Substitutions in a minibinder directed at a loop and helix surface of DinB

The site considered here, on the damage-inducible protein DinB from Actinomycetota, posed a problem of mixed chemistry. Aliphatic side chains lay among polar and charged ones, beside a loop with exposed backbone. A binder had to cover the nonpolar surface without burying polar groups unpaired.

Target sequence: MLNQEKLLLHMAWANQYVLSTLESLTDSDWQLRLTEDDWSIQELANHIVLASGGYAHRVSGIAVSSGLNQKMVIPLADLKKYCAQADEVLRLASHKPDQVDMYIRDGVEIGRSRSTIISQSIHHATEHRAQISDTLKVHGIRILDLDAIDLWAFSDIAGEINKVEV

Starting binder, 68 residues: SSVLSEERLADLVNNVVAAAGGNEDDVTPEHIAIVARVFGLDEEEIRQLVRALGFDEDDFREVLRALQ

Here is the predicted structure of the unmutated complex.
Amino acid sequence: MLNQEKLLLHMAWANQYVLSTLESLTDSDWQLRLTEDDWSIQELANHIVLASGGYAHRVSGIAVSSGLNQKMVIPLADLKKYCAQADEVLRLASHKPDQVDMYIRDGVEIGRSRSTIISQSIHHATEHRAQISDTLKVHGIRILDLDAIDLWAFSDIAGEINKVEV
Amino acid sequence: SSVLSEERLADLVNNVVAAAGGNEDDVTPEHIAIVARVFGLDEEEIRQLVRALGFDEDDFREVLRALQ
């Protein structure tokens, strides 16, 4: 039976890779958007990190970033720290038996399986990393190649023996 | 090592209790180790947290063992 460990380790690595890549952006670059109705690079980076914190909190009760919102200018060093903490909480939570986790959203109590929340965190971060890449590309900034952060790239750098021989 | 502020120590204690399901009586050295790992606590900070939760030196060693 396969588990989610590799996916969560990949997510943590890919998130840090993207955040580190953004270090080269000027202040004005951080405000670039794909369209007027889309989030800026700053808002996308914030959203990846703060949403992971929210997912982490739902499955564990652990709070890694309090009092922050998506519209703030959050220093990159803080984004990297909060993201690493949230992604580690999610990974540790995946080692526990599945259960329904209860949380409050918009004044309503909601129950979701832990496996659903953790799986959503993986897909959510993947989707928004792609949005960052596309936003940079339409503005001629070619610093992030999504192929460099896929599971194949991760497998290579993790030093895995690719398969167990049978 | 650093001395944890009262505020940060309280936040860490609250996170340990939350990790145990919200009941302080259910806290174990493993819950402390999880918080210590997530927040990158050094050995002296771990000792302060262990003491704040009312645990002893044997529990502190168990936390360190769990972090290896």

Every structure, and every gain or loss in binding, was a computational estimate rather than a measurement. In the starting model, binder helix 1 met the target loop: Asn15 and Ala19 rested on target Ile62, Ala18 lay against target Gly61, and Asn15 hydrogen-bonded to the backbone of target Ala63. From binder helix 2, Val38 contacted target Gln85 and Val89, while Phe39 spanned target Ile62, Val64 and Gln85. All substitutions were in the binder. Each variant was built on, and compared with, the best design up to that point, termed the baseline.

Against the target, the V17P/I34E form was predicted to perform worse than the baseline and was not kept. No reliable bound arrangement emerged. Binder Val17 had made no persistent target contact, but proline could have distorted helix 1. In helix 2, Ile34 had grazed target Ile62, Leu92 and Lys96, largely aliphatic surroundings that may suit a carboxylate poorly.

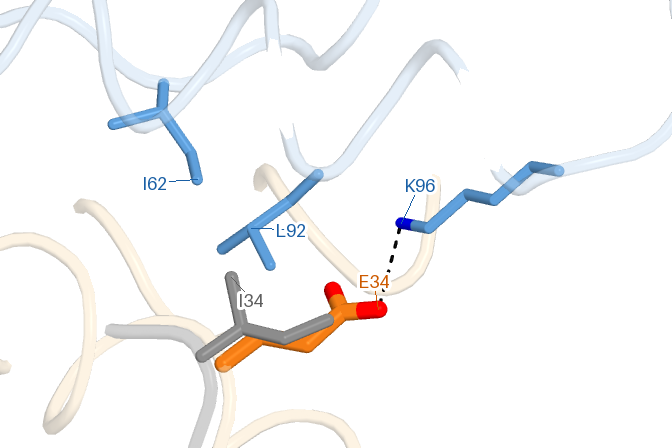
The I34E substitution, with the old side chain in gray, the new in orange, and target Ile62, Leu92 and Lys96 in blue. Each close-up shows one of several predicted models, with close polar atoms joined by dashes; the discussion ignores those that don't recur across predictions.

Incorporating N15V/R37P/V38Y was predicted to reduce affinity sharply, and the binder could not be placed with confidence. Valine at position 15 lacked the amide that had bonded to the target backbone. Proline at 37 could have disrupted helix 2, while tyrosine at 38 may have crowded target Gln85 and Val89. These effects could not be separated.

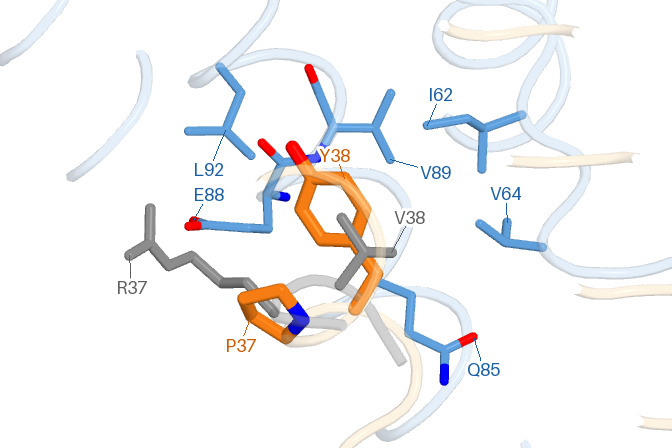
V38Y and R37P, superimposed on the baseline pose, with target Ile62, Val64, Gln85, Glu88, Val89 and Leu92.

The A18T/I34G/F39N variant's modelled engagement with the target faded markedly, leaving no well-defined complex. Asparagine removed the ring with which binder Phe39 had covered target Ile62, Val64 and Gln85. Glycine may also have loosened helix 2, and threonine introduced a branched side chain where Ala18 had met target Gly61.

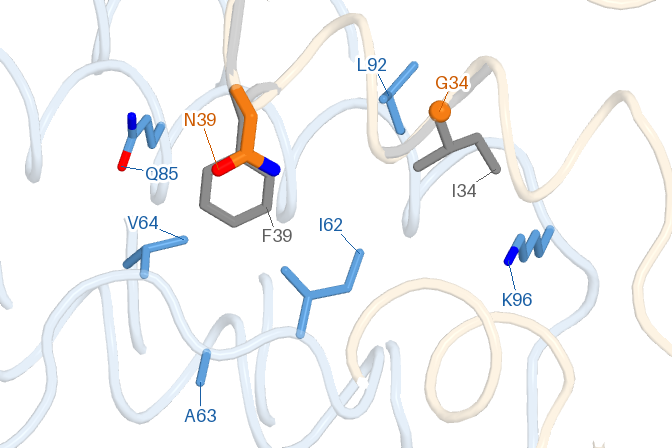
F39N and I34G, superimposed on the baseline pose, with target Ile62, Ala63, Val64, Gln85, Leu92 and Lys96.

With N15V/A19N/F39L, binding was expected to fall far below that of the baseline, which remained the starting design. All three original residues had touched target Ile62. No dependable pose was obtained, but plausible costs included the lost amide at position 15, a polar group facing Ile62 at 19, and a shorter side chain at 39.

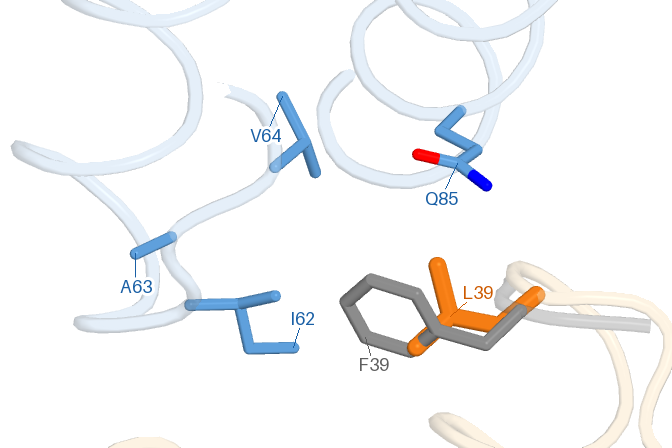
F39L, superimposed on the baseline pose, with target Ile62, Ala63, Val64 and Gln85.

The binder with R37H/I46T was predicted to outbind the baseline and replaced it. Binder Arg37 had only brushed target Glu88 and Leu92, whereas His37 lay against Glu88 and hydrogen-bonded to it. The compact imidazole may have presented a donor more precisely than the long, flexible arginine. Position 46, in helix 3, made no lasting target contact as either residue, so histidine was the likelier contributor, although it was not tested alone.

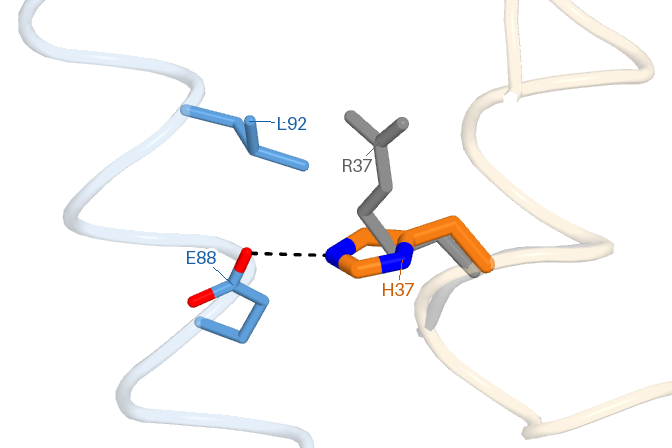
R37H with target Glu88 and Leu92.

A18K/A19F appeared to impair predicted binding and was set aside. Binder Lys18 retained the contact with target Gly61, and Phe19 reached target Ser60 in addition to Ile62, so the contacts did not explain the decline. One possibility was the cost of confining a long, charged side chain against the loop.

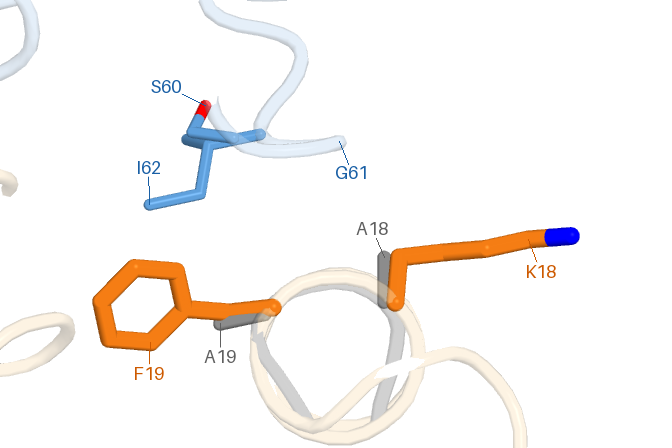
A19F and A18K with target Ser60, Gly61 and Ile62.

The N15Q/R51E form was computed to perform worse against the target than the baseline. Binder Gln15 preserved the hydrogen bond to the backbone of target Ala63, but leaned on Ala63 instead of Ile62, suggesting that its extra methylene altered the fit. The charge reversal at position 51, in helix 3, involved no persistent target contact, though an indirect effect was possible.

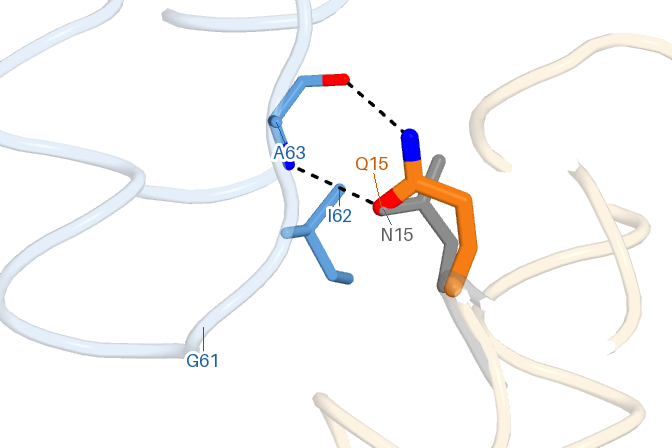
N15Q with target Gly61, Ile62 and Ala63.

Incorporating V35I/F39M reduced the predicted affinity. In binder helix 2, Ile35 settled against target Ile62, which Val35 had scarcely reached. However, Met39 contacted target Val64 and Gln85, where Phe39 in this baseline had contacted Ile62 and Gln85, and binder Ala19 also lost touch with Ile62. The added packing at position 35 apparently did not compensate for these rearrangements.

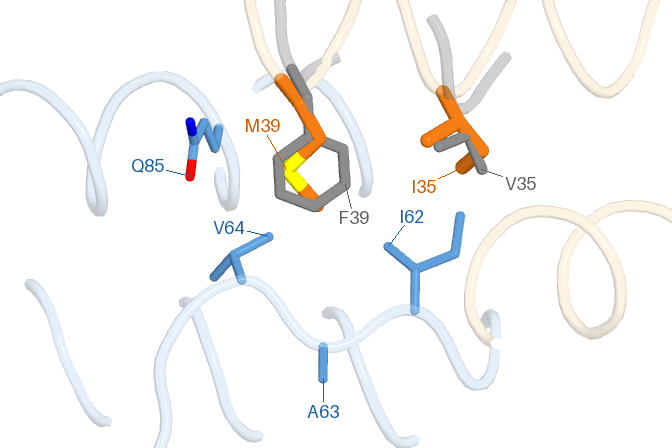
F39M and V35I with target Ile62, Ala63, Val64 and Gln85.

The H37R/V38I variant's engagement with the target was predicted to weaken greatly. Restoring arginine removed the hydrogen bond to target Glu88 and left only glancing contact. Binder Ile38 touched target Glu88 and Leu92 as well as Gln85 and Val89, but its wider reach either failed to compensate or itself caused crowding. The baseline therefore kept His37 and Val38.

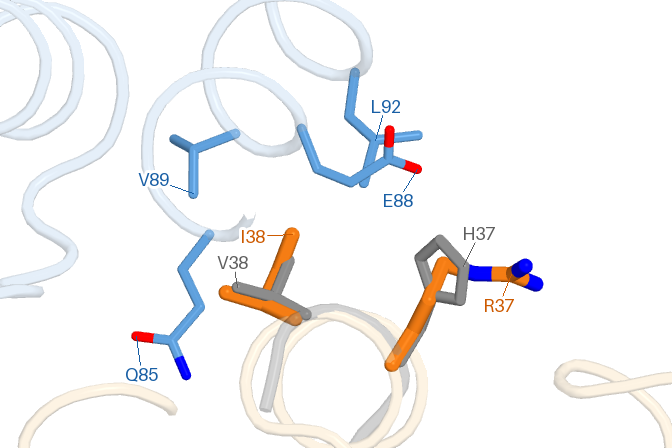
V38I and H37R with target Gln85, Glu88, Val89 and Leu92.

Once R8Q/A19F/I34V was introduced, binding was expected to increase, and this variant became the baseline. Binder Phe19 again added target Ser60 to the Ile62 contact made by alanine. Val34 gave up a marginal contact with target Ile62 and still grazed Leu92, while position 8 in helix 1 remained outside the interface. Broader coverage of the loop was a plausible source of the gain. That would implicate lysine in the earlier A18K/A19F result, although neither variant isolated A19F.

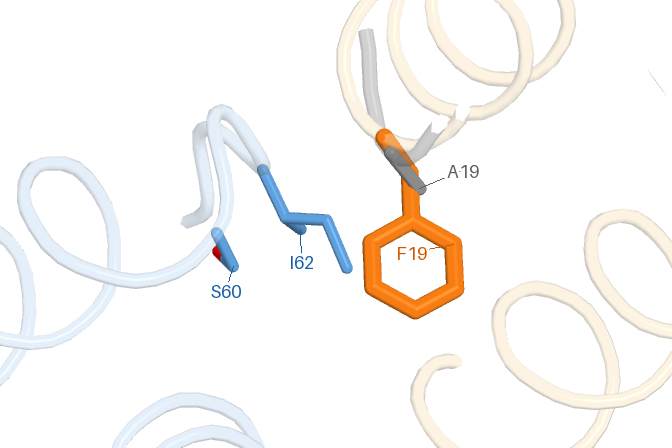
A19F with target Ser60 and Ile62.

The binder with F19W/E24R was computed to outbind the baseline, and both substitutions were carried forward. Binder Trp19 kept the contacts with target Ser60 and Ile62, extended to Leu92, Ala93 and Lys96, and formed a backbone hydrogen bond to Lys96. The larger indole thus bridged the target's loop and helix, probably burying more nonpolar surface. Position 24, in a binder loop, had no stable target contact before or after, which pointed to tryptophan without excluding a contribution from the altered charge.

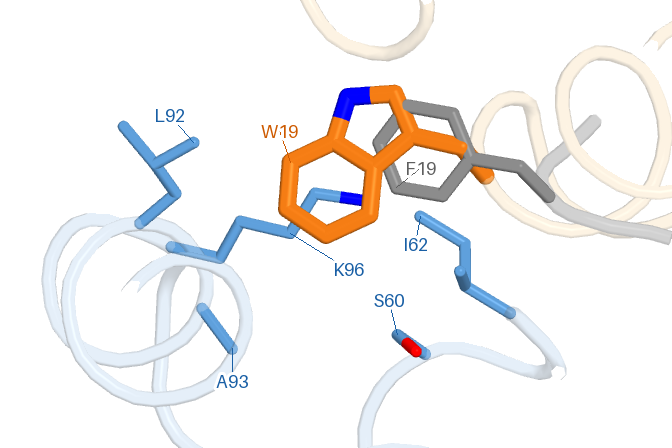
F19W with target Ser60, Ile62, Leu92, Ala93 and Lys96.

N15Q/F39L appeared to impair modelled binding severely. Binder Gln15 kept the contacts of asparagine, but Leu39 held only target Ile62 and no longer reached Gln85. Elsewhere, binder Val35 gained packing against target Ile62 and binder Val38 a backbone hydrogen bond to target Gln85, while binder Ala18 and His37 lost their packing against target Gly61 and Glu88, respectively. Such dispersed changes suggested that the binder had shifted to a less favorable seat.

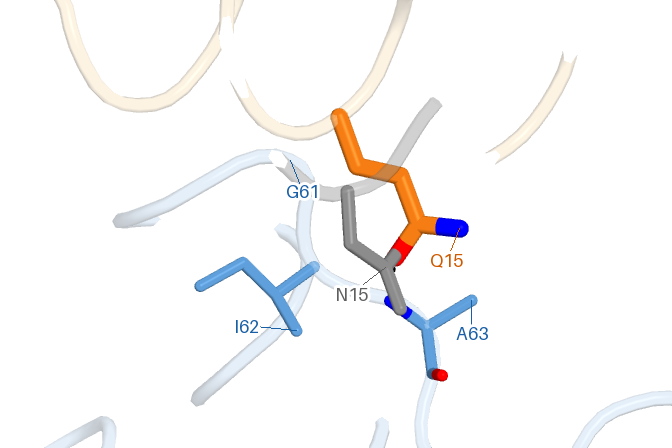
N15Q with target Gly61, Ile62 and Ala63.

Against the target, the W19I/H37R/V38I form was predicted to perform far worse than the baseline, and its placement was uncertain. It repeated the unfavorable H37R/V38I pair and also removed the indole. Isoleucine, although hydrophobic, was probably too short to span the surface from target Ser60 to Lys96.

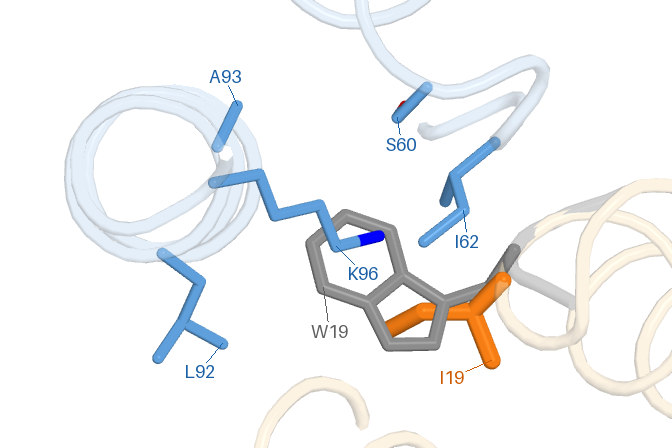
W19I with target Ser60, Ile62, Leu92, Ala93 and Lys96.

Incorporating W19S/V34W/V38E was expected to lower affinity greatly, and no credible bound pose resulted. Serine offered little of the nonpolar surface of binder Trp19, and a tryptophan at position 34, where valine had just reached target Leu92, evidently could not rescue the combination. Binder Glu38 would also have put a charge against target Val89 and near target Glu88, risking both desolvation and repulsion.

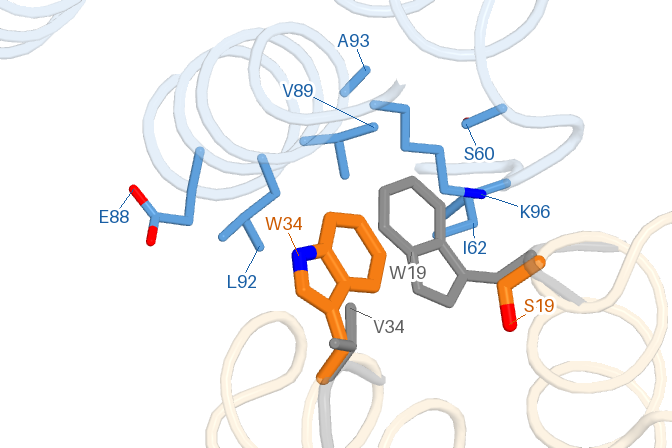
W19S and V34W, superimposed on the baseline pose, with target Ser60, Ile62, Glu88, Val89, Leu92, Ala93 and Lys96.

The H37M/V38T variant's computed engagement with the target dropped steeply. Binder Met37, whose side chain could not donate a hydrogen bond, lost target Glu88 and found no other steady partner. Binder Thr38 retained target Gln85 but lost Val89. Because threonine resembles valine in shape, that loss suggested that a hydroxyl was a poor substitute for a methyl on this nonpolar patch.

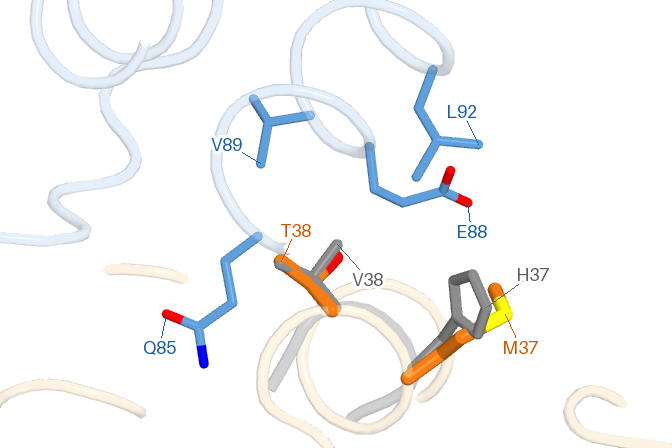
V38T and H37M with target Gln85, Glu88, Val89 and Leu92.

With W19F/V38P/F39H, binding was expected to decrease greatly relative to the baseline, and the complex could not be modelled reliably. Phenylalanine at position 19 had previously reached the target loop but not the helix. Proline probably disturbed binder helix 2 where it met target Gln85 and Val89, and histidine offered target Ile62 a smaller, more polar ring than binder Phe39 had.

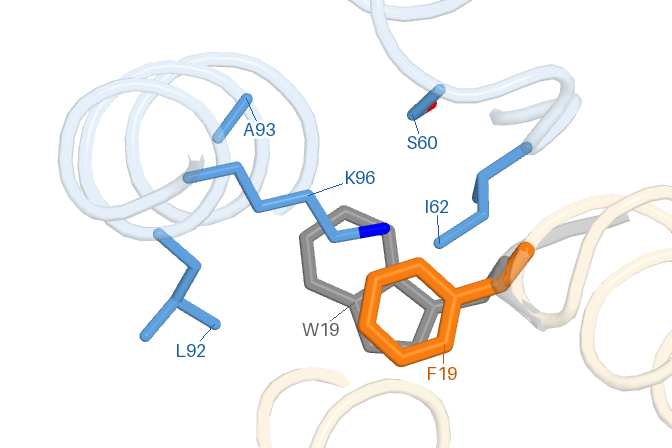
W19F, superimposed on the baseline pose, with target Ser60, Ile62, Leu92, Ala93 and Lys96.

The binder with V3S/N15Q was predicted to underperform the baseline by a wide margin. Position 3, in the binder's N-terminal loop, made no sustained target contact in either form, and Gln15 still touched target Ile62 and bonded to the backbone of Ala63. The contacts therefore did not account for the loss. Nevertheless, every variant containing N15Q had fared worse, which suggested a preference for the shorter amide.

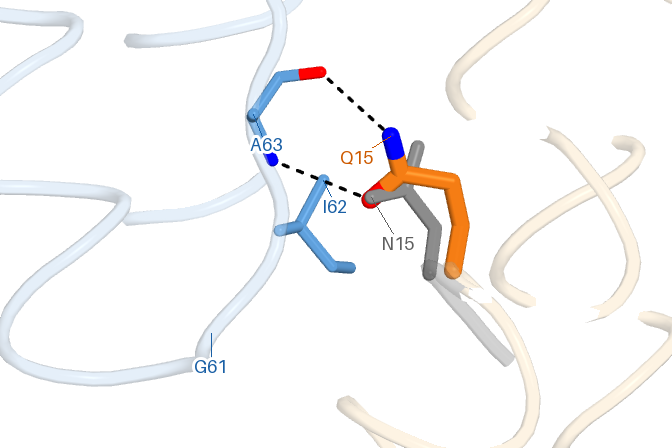
N15Q with target Gly61, Ile62 and Ala63.

The best design overall was thus the one obtained with F19W/E24R, which differed from the start by R8Q/A19W/E24R/I34V/R37H/I46T. It was predicted to bind far better than the starting design, and its interface was modelled with confidence.

Final binder sequence: SSVLSEEQLADLVNNVVAWAGGNRDDVTPEHIAVVAHVFGLDEEETRQLVRALGFDEDDFREVLRALQ

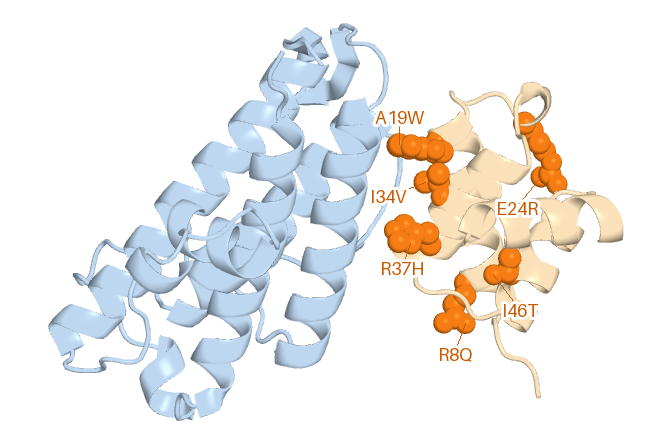
The whole final complex, with the target in pale blue, the binder in pale orange, and side chains that differ from the start as orange spheres.

Taken together, the predictions favored an interface carried by binder positions 15, 18 and 19 in helix 1 and 37, 38 and 39 in helix 2. In helix 1, they favored the short amide of Asn15 for the backbone of target Ala63, the small Ala18 against target Gly61, and the large aromatic Trp19 reaching from target Ser60 and Ile62 to Leu92, Ala93 and Lys96. In helix 2, they favored His37 as a compact hydrogen-bonding partner for target Glu88, the small, nonpolar Val38 against target Gln85 and Val89, and the ring of Phe39 between target Ile62 and Gln85.

The predictions disfavored variants with proline in either helix, glutamine or valine at 15, lysine at 18, arginine or methionine at 37, larger or more polar residues at 38, or any tested replacement of Trp19 or Phe39. Additional contacts did not by themselves ensure better predicted binding. Because substitutions were always made in combination, these preferences for individual positions remained inferences.